The target is an MbtH family NRPS accessory protein from Streptomyces.

Target sequence: MSEQTTEARYVVVINDEEQYSVWAAGRAVPAGWHTTGHEGTREECLEHIGRVWTDMRPRSLRQAMGDA

Starting nanobody, numbered sequentially along its chain: EVQLVESGGGLVQAGGSLRLSCVASGIEYGLLTMAWYRQPPGNERDWVATIIGKKTQYADSVKGRFTVSRDNAKNTLYLQMNSLEPEDTATYYCWDILGDIWGQGTLVTVSS

Predicted structure:
Amino acid sequence: MSEQTTEARYVVVINDEEQYSVWAAGRAVPAGWHTTGHEGTREECLEHIGRVWTDMRPRSLRQAMGDA
Amino acid sequence: EVQLVESGGGLVQAGGSLRLSCVASGIEYGLLTMAWYRQPPGNERDWVATIIGKKTQYADSVKGRFTVSRDNAKNTLYLQMNSLEPEDTATYYCWDILGDIWGQGTLVTVSS
């Protein structure tokens, strides 16, 4: 099964504030960020993020507001 | 080098509107995950909104009054601020979250 295309490949990354972004596959992830394991085209990664990142407030803010 | 430059701030009466711009340079990934923050005088910066792709979320204090949009061809992020209140007075910053790059800020003063 071929999942690769001629288009550039990206990975979904996450930081300690549970914020998401897209990063080029195969390159070292910036300090403070980690891969989530999801890989695809730019649009596939954006679709994934749109599905999983339901509360875009930084984690520290959510804890200060929601837990109080 | 990556740079973000905010503009569009100024003095406005309560009830008024302003549109802020954040122009990015040196970034080829098209403003993937960006945020607006604001720092009221003498206070810490507060989260205003985050955008990735076409998805946005706003702080409750600005929901319904502020709208984020972007023009990828111009590498520009916008903040449309309507129904401004004196408590909206702050220096407004855009932030490239992944690159950890902040702009210099643009001052908005809302008078009563």

Every structure and binding effect described here is a computational prediction, not a measurement.

## Step 1: T33V and Q57S

Binder Thr33, in CDR1, hydrogen-bonds to target Ser21 and the Tyr20 backbone and touches Trp53. Binder Gln57, in CDR2, hydrogen-bonds to target Asp55 and the Met56 backbone. All told, the T33V/Q57S variant is predicted to bind more weakly than the starting design. No reliable pose emerges, so lost hydrogen bonding is only a possible cause.

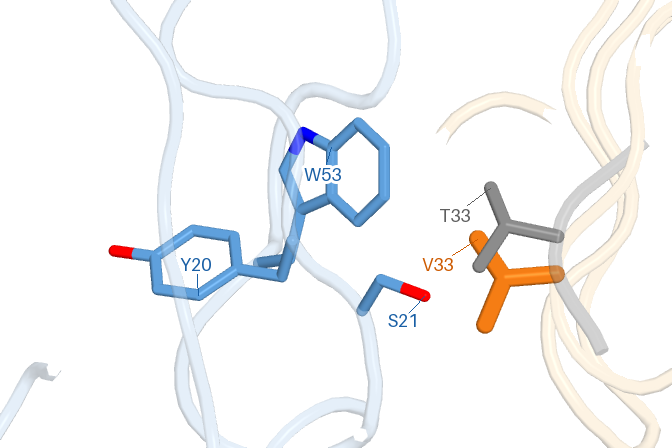
T33V beside target Tyr20, Ser21 and Trp53, with the old side chain gray, the new orange and target residues blue. Dashes in these pictures mark polar contacts in a single prediction; some don't hold up in repeat predictions, and the text doesn't count them.

## Step 2: G30A and G53D

Binder Gly30 and Gly53 graze target Arg42 and Leu46, respectively. Carrying G30A and G53D, the binder is unchanged in predicted binding, and the starting design remains the running best. Ala30 finds no stable partner, while Asp53 and binder Leu32 meet target Leu46, apparently to little net benefit.

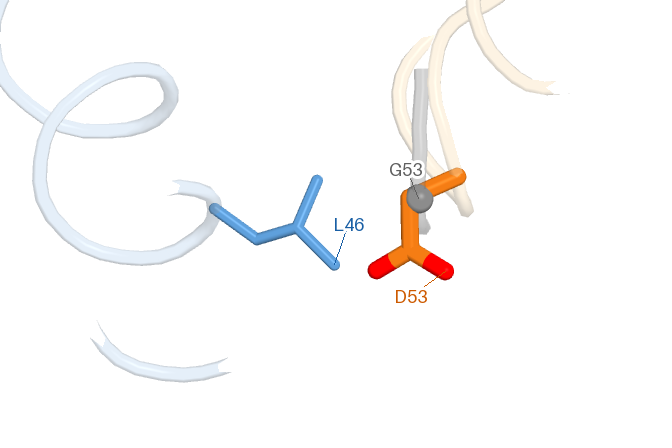
G53D beside target Leu46.

## Step 3: T33L and L98M

T33L removes the hydroxyl facing target Tyr20 and Ser21, and L98M replaces a CDR3 leucine lying against target Ser21, Trp23, Pro30 and Trp33. With both made, modelled recognition continues essentially unaltered, and neither is kept. Met98 retains those partners. Leu33 contacts target Trp33 and Trp53, perhaps offsetting its lost hydrogen bonds.

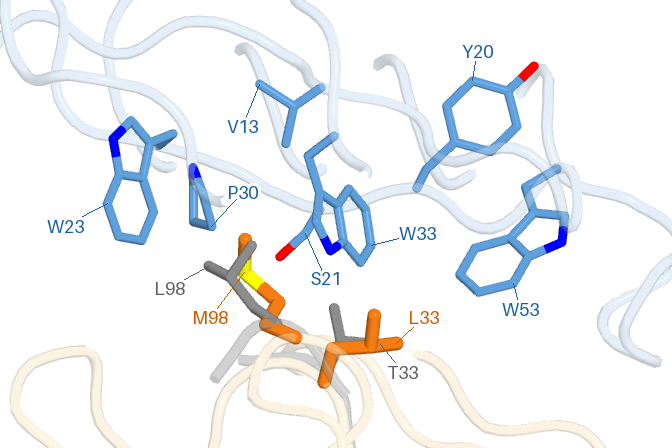
L98M and T33L with target Ser21, Trp23, Trp33 and Trp53.

## Step 4: T50V and L98P

Binder Thr50 rests on target Met56, and binder Leu98 on the patch around target Trp23 and Trp33. The T50V/L98P variant is a stronger predicted binder and becomes the running best. Val50 still meets Met56, Pro98 keeps both tryptophans, and binder Leu31 gains target Val22. Valine may suit the nonpolar methionine, and proline may stiffen CDR3, but neither effect is isolated.

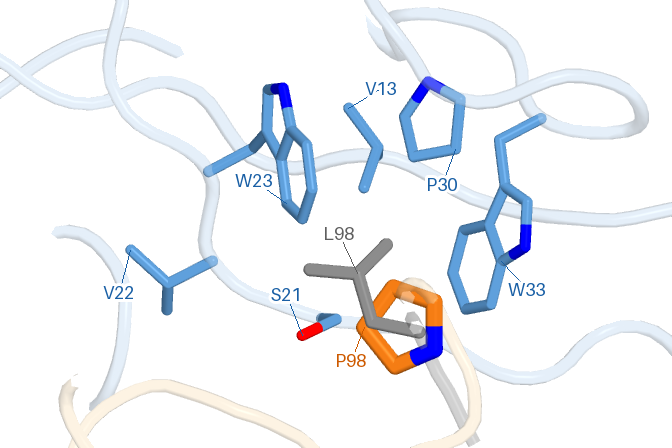
L98P with target Ser21, Trp23, Pro30 and Trp33.

## Step 5: L31E and G53Y

Binder Leu31 contacts target Tyr10, Val22 and Arg42, while binder Gly53 skims target Leu46. Once L31E and G53Y are introduced, the binder is predicted to become weaker, and both are dropped. Glu31 forms a salt bridge with Arg42 but leaves Tyr10 and Val22, and Tyr53 meets target Leu46 and Glu47. Lost nonpolar packing or the added bulk may outweigh these gains.

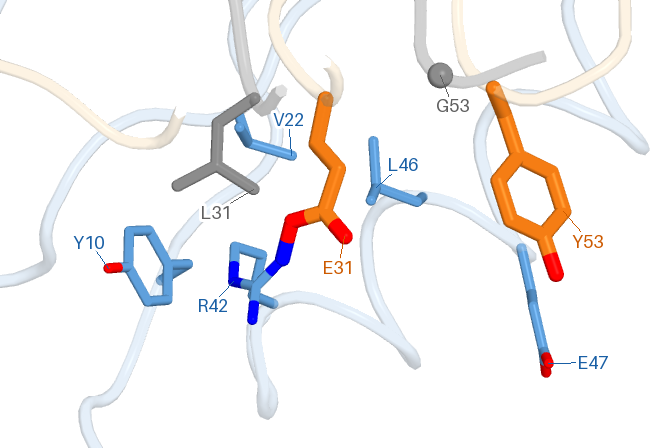
L31E and G53Y with target Tyr10, Val22, Arg42, Leu46 and Glu47.

## Step 6: E28I and V50L

Binder Glu28 forms a salt bridge with target Arg42, and binder Val50 touches target Met56. Under E28I and V50L, computed binding is far worse, so the running best stands. The bridge disappears, Leu50 additionally reaches target Trp53, and binder Lys55 loses its hydrogen bond to that residue's backbone. The larger leucine may crowd CDR2.

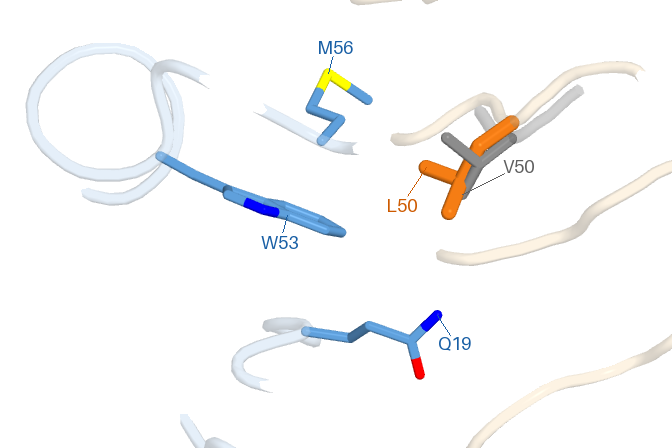
V50L with target Gln19, Trp53 and Met56.

## Step 7: E28P and P98L

E28P removes the same partner of target Arg42, while P98L reverts the proline touching target Ser21, Trp23 and Trp33. Overall, the variant is predicted to bind about as well as the running best and is not adopted. Pro28 makes no lasting contact, while Leu98 adds target Pro30 and a backbone hydrogen bond to target Trp33. The salt bridge seems dispensable, or at least replaceable.

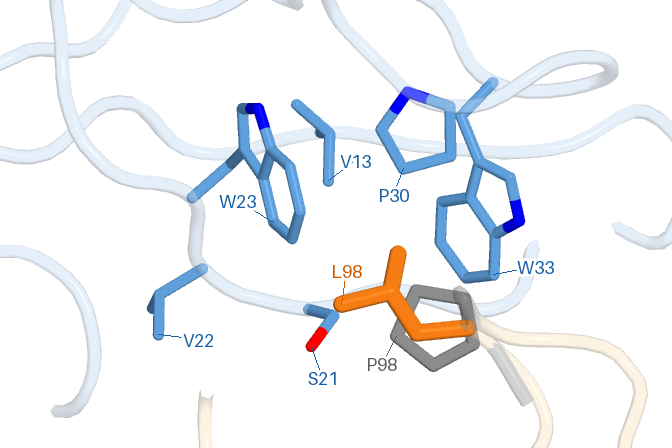
P98L with target Ser21, Trp23, Pro30 and Trp33.

## Step 8: L32V and P98Y

Binder Leu32 and Pro98 share target Trp23, and the proline also touches target Ser21 and Trp33. Carrying L32V and P98Y, the binder is impaired in predicted binding, and neither is kept. Val32 shifts to target Val22, Tyr98 contacts only Val22 and Trp23, and binder Leu31 loses its packing. Tyrosine may be too bulky to settle against both tryptophans.

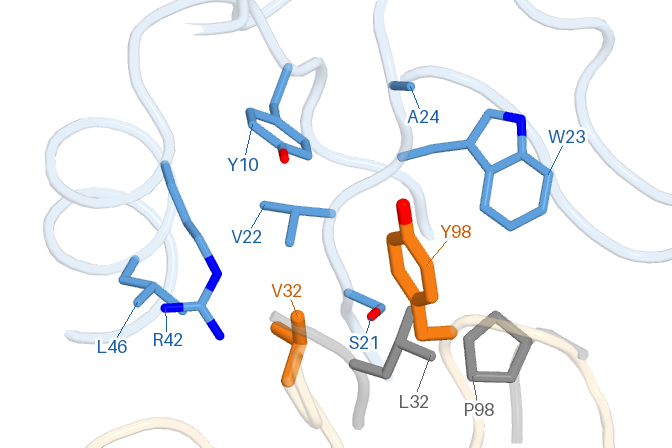
P98Y and L32V with target Ser21, Val22 and Trp23.

## Step 9: T33F and I52N

Binder Thr33 hydrogen-bonds to the target strand at Tyr20 and Ser21, and binder Ile52 nestles against target Ser21, Leu46, Ile49 and Trp53. Should T33F and I52N be made, recognition is expected to deteriorate sharply, so both are discarded. The variant cannot be placed reliably. A large ring at the strand and an amide facing hydrophobic residues are both plausible causes.

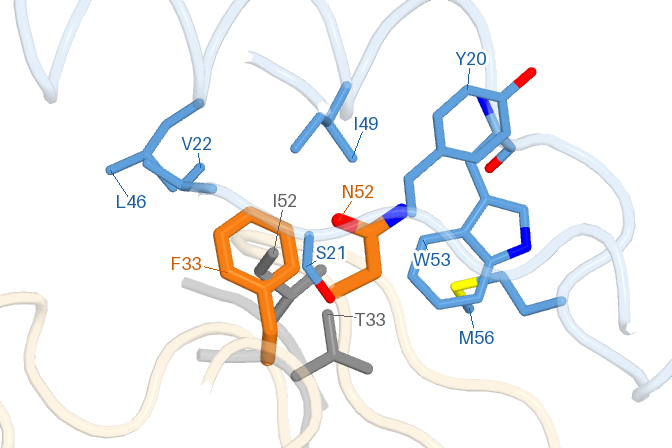
I52N and T33F with target Tyr20, Leu46, Ile49 and Trp53.

## Step 10: G30V and I97T

Binder Gly30 brushes target Leu46, and binder Ile97 lies against target Gln19 and Trp33. The G30V/I97T variant, set against the running best, is a stronger predicted binder and replaces it. Thr97 keeps the tryptophan and hydrogen-bonds to target Ser21, while binder Tyr37 gains a hydrogen bond to Gln19. Val30 only grazes target Arg42. The new polar pairings may explain the gain, though neither mutation is tested alone.

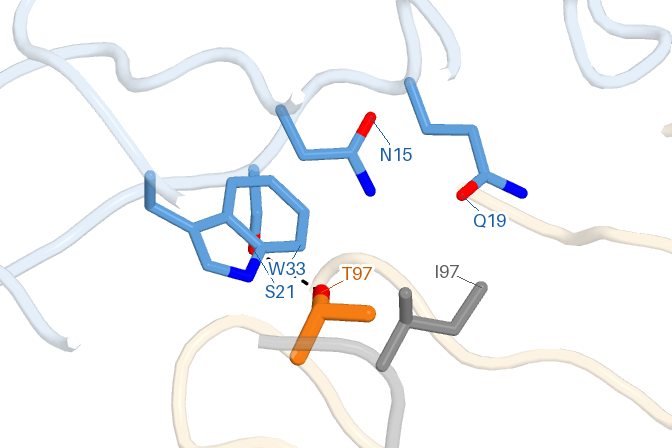
I97T with target Asn15, Gln19, Ser21 and Trp33.

## Step 11: T33L and G99A

Binder Thr33 now hydrogen-bonds to the target's Tyr20 backbone and touches Ser21 and Trp53, while binder Gly99 skims target Trp23 and Pro30. Once T33L and G99A are introduced, the modelled binder becomes much weaker and is set aside. Leu33 retains only Trp53, and Ala99 meets Trp23. Leucine lacks the possibly compensating contact with target Trp33 seen in step 3, but alanine could also strain CDR3.

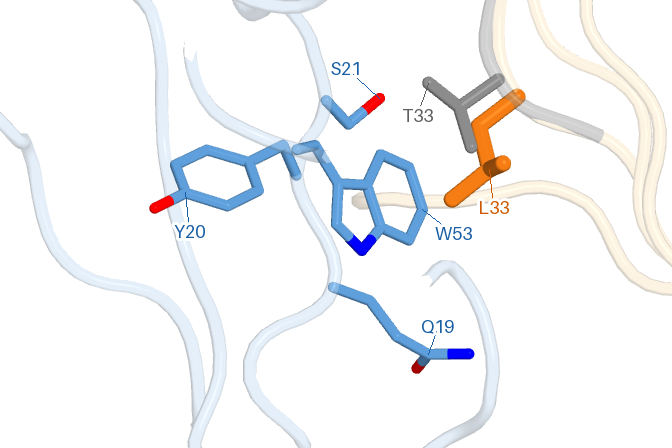
T33L with target Gln19, Tyr20, Ser21 and Trp53.

## Step 12: V30G and T33N

Binder Val30 hardly reaches target Arg42, whereas binder Thr33 engages target Tyr20, Ser21 and Trp53. Under V30G and T33N, predicted binding is far worse, and neither is retained. Gly30 has no stable partner and Asn33 keeps only Ser21, suggesting that polarity alone cannot replace threonine's geometry.

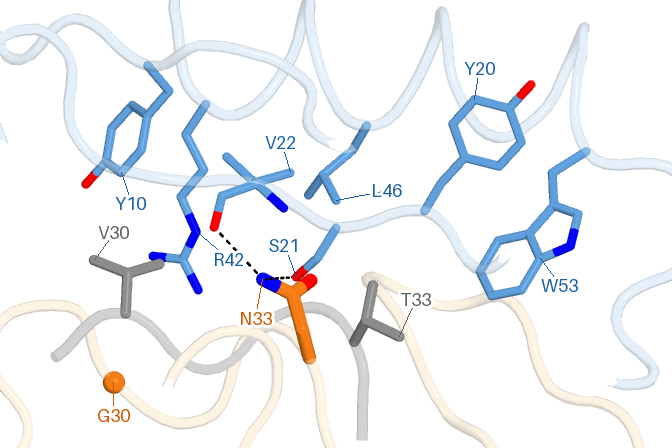
T33N and V30G with target Tyr20, Ser21, Arg42 and Trp53.

## Step 13: V30G and I52L

V30G again removes the valine near target Arg42, and I52L reshapes the side chain contacting target Leu46, Ile49 and Trp53. All told, the variant is computed to bind more weakly and is dropped. Leu52 keeps the same partners and Gly30 has none, so the contacts offer little explanation. Side-chain branching or loop flexibility may matter.

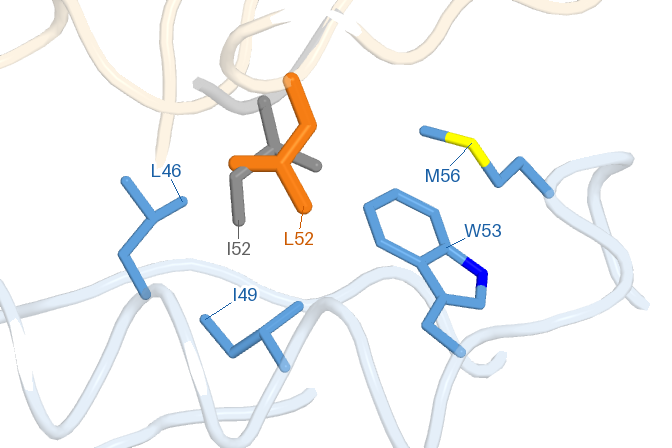
I52L with target Leu46, Ile49, Trp53 and Met56.

## Step 14: Y29Q and L32Y

In CDR1, Tyr29 lightly brushes target Trp23 and Leu32 rests on target Val22. Carrying Y29Q and L32Y, the binder is improved in predicted binding and becomes the running best. Gln29 makes no persistent contact and Tyr32 keeps Val22, but binder Asp100 now contacts and hydrogen-bonds to target Trp33. The benefit may therefore be indirect, through the seating of CDR3.

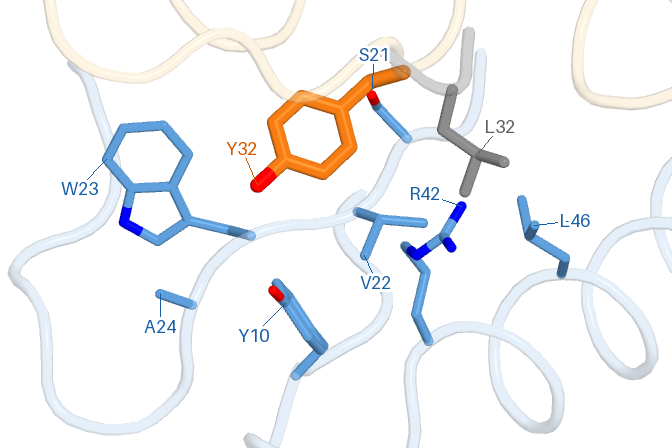
L32Y with target Tyr10, Val22 and Trp23.

## Step 15: I52E and T97D

Binder Ile52 sits against target Leu46, Ile49 and Trp53, while binder Thr97 hydrogen-bonds to target Ser21 and touches target Trp33. Should I52E and T97D be made, recognition is predicted to deteriorate greatly, so the running best stands. No dependable pose results. Burying carboxylates without positive partners is costly and is a likely reason.

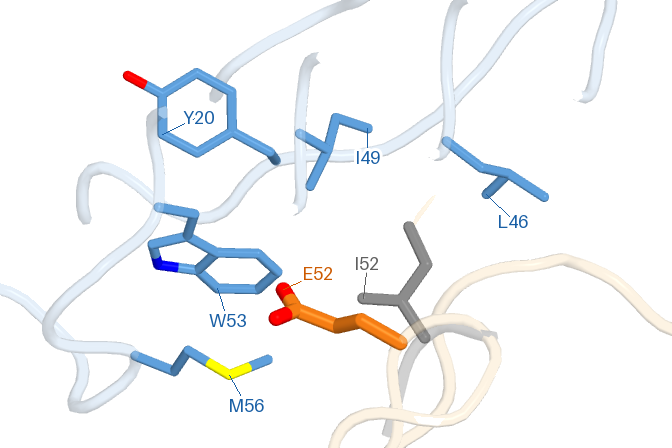
I52E, overlaid on the running best's pose, with target Leu46, Ile49 and Trp53.

## Step 16: Y32H and P98A

Binder Tyr32 touches target Val22, and binder Pro98 now spans target Val13, Ser21, Trp23, Pro30 and Trp33. The Y32H/P98A variant, set against the running best, is a weaker predicted binder and is not kept. Both new residues contact only Trp23, and binder Asp100 loses target Trp33. Alanine may be too small to fill this patch.

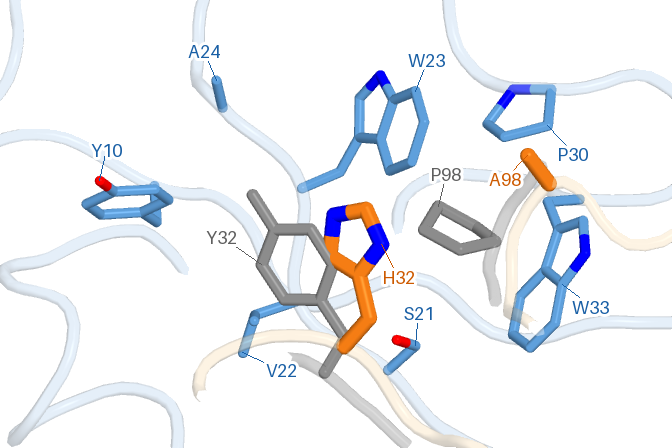
P98A and Y32H with target Val22, Trp23, Pro30 and Trp33.

## Step 17: T33V and D100N

Binder Thr33 hydrogen-bonds to the target's Tyr20 backbone, and binder Asp100 to target Trp33. Once T33V and D100N are introduced, the binder is predicted to become far weaker, and both are discarded. Val33 preserves packing against target Ser21 and Trp53, while Asn100 merely grazes target Ala31. Both hydrogen bonds vanish with little change in shape, suggesting that one or both matter.

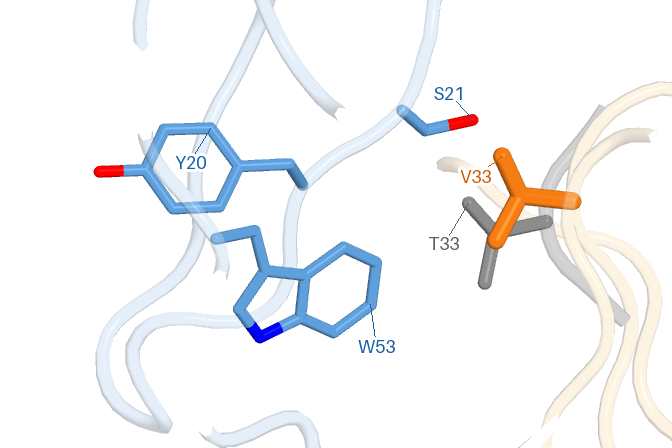
T33V with target Tyr20, Ser21 and Trp53.

## Final design

The overall best comes from step 14 and carries Y29Q, G30V, L32Y, T50V, I97T and L98P. It is predicted to bind far better than the start, with a confidently modelled interface.

Final sequence: EVQLVESGGGLVQAGGSLRLSCVASGIEQVLYTMAWYRQPPGNERDWVAVIIGKKTQYADSVKGRFTVSRDNAKNTLYLQMNSLEPEDTATYYCWDTPGDIWGQGTLVTVSS

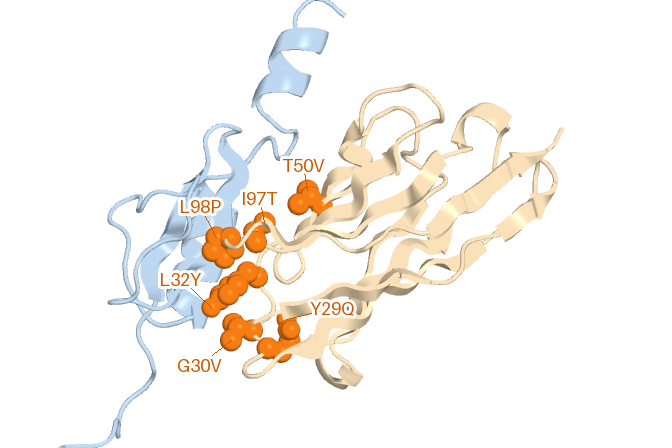
The final complex, with the target pale blue, the binder pale orange and side chains that differ from the start as orange spheres.

Because mutations come in pairs, preferences at single positions are inferences. The predictions favor compact hydrophobic binder residues: Ile52 against target Leu46, Ile49 and Trp53, Val50 against target Met56, and Pro98 against target Trp23 and Trp33, where leucine also appears tolerated. Binder Tyr32 covers target Val22, and framework Trp47, never varied, covers target Arg57, Pro58 and Leu61.

They also favor small hydroxyl side chains along the target strand, with binder Thr33 bonding to the Tyr20 backbone and binder Thr97 to Ser21. Further hydrogen bonds link binder Asp100 to target Trp33, binder Tyr37 to target Gln19, and binder Gln57 to target Asp55 and Met56. On the binder, the predictions argue against polar or charged residues at 52, aspartate at 97, extra bulk at 50, tyrosine or alanine at 98, and replacing Thr33 without compensating contacts.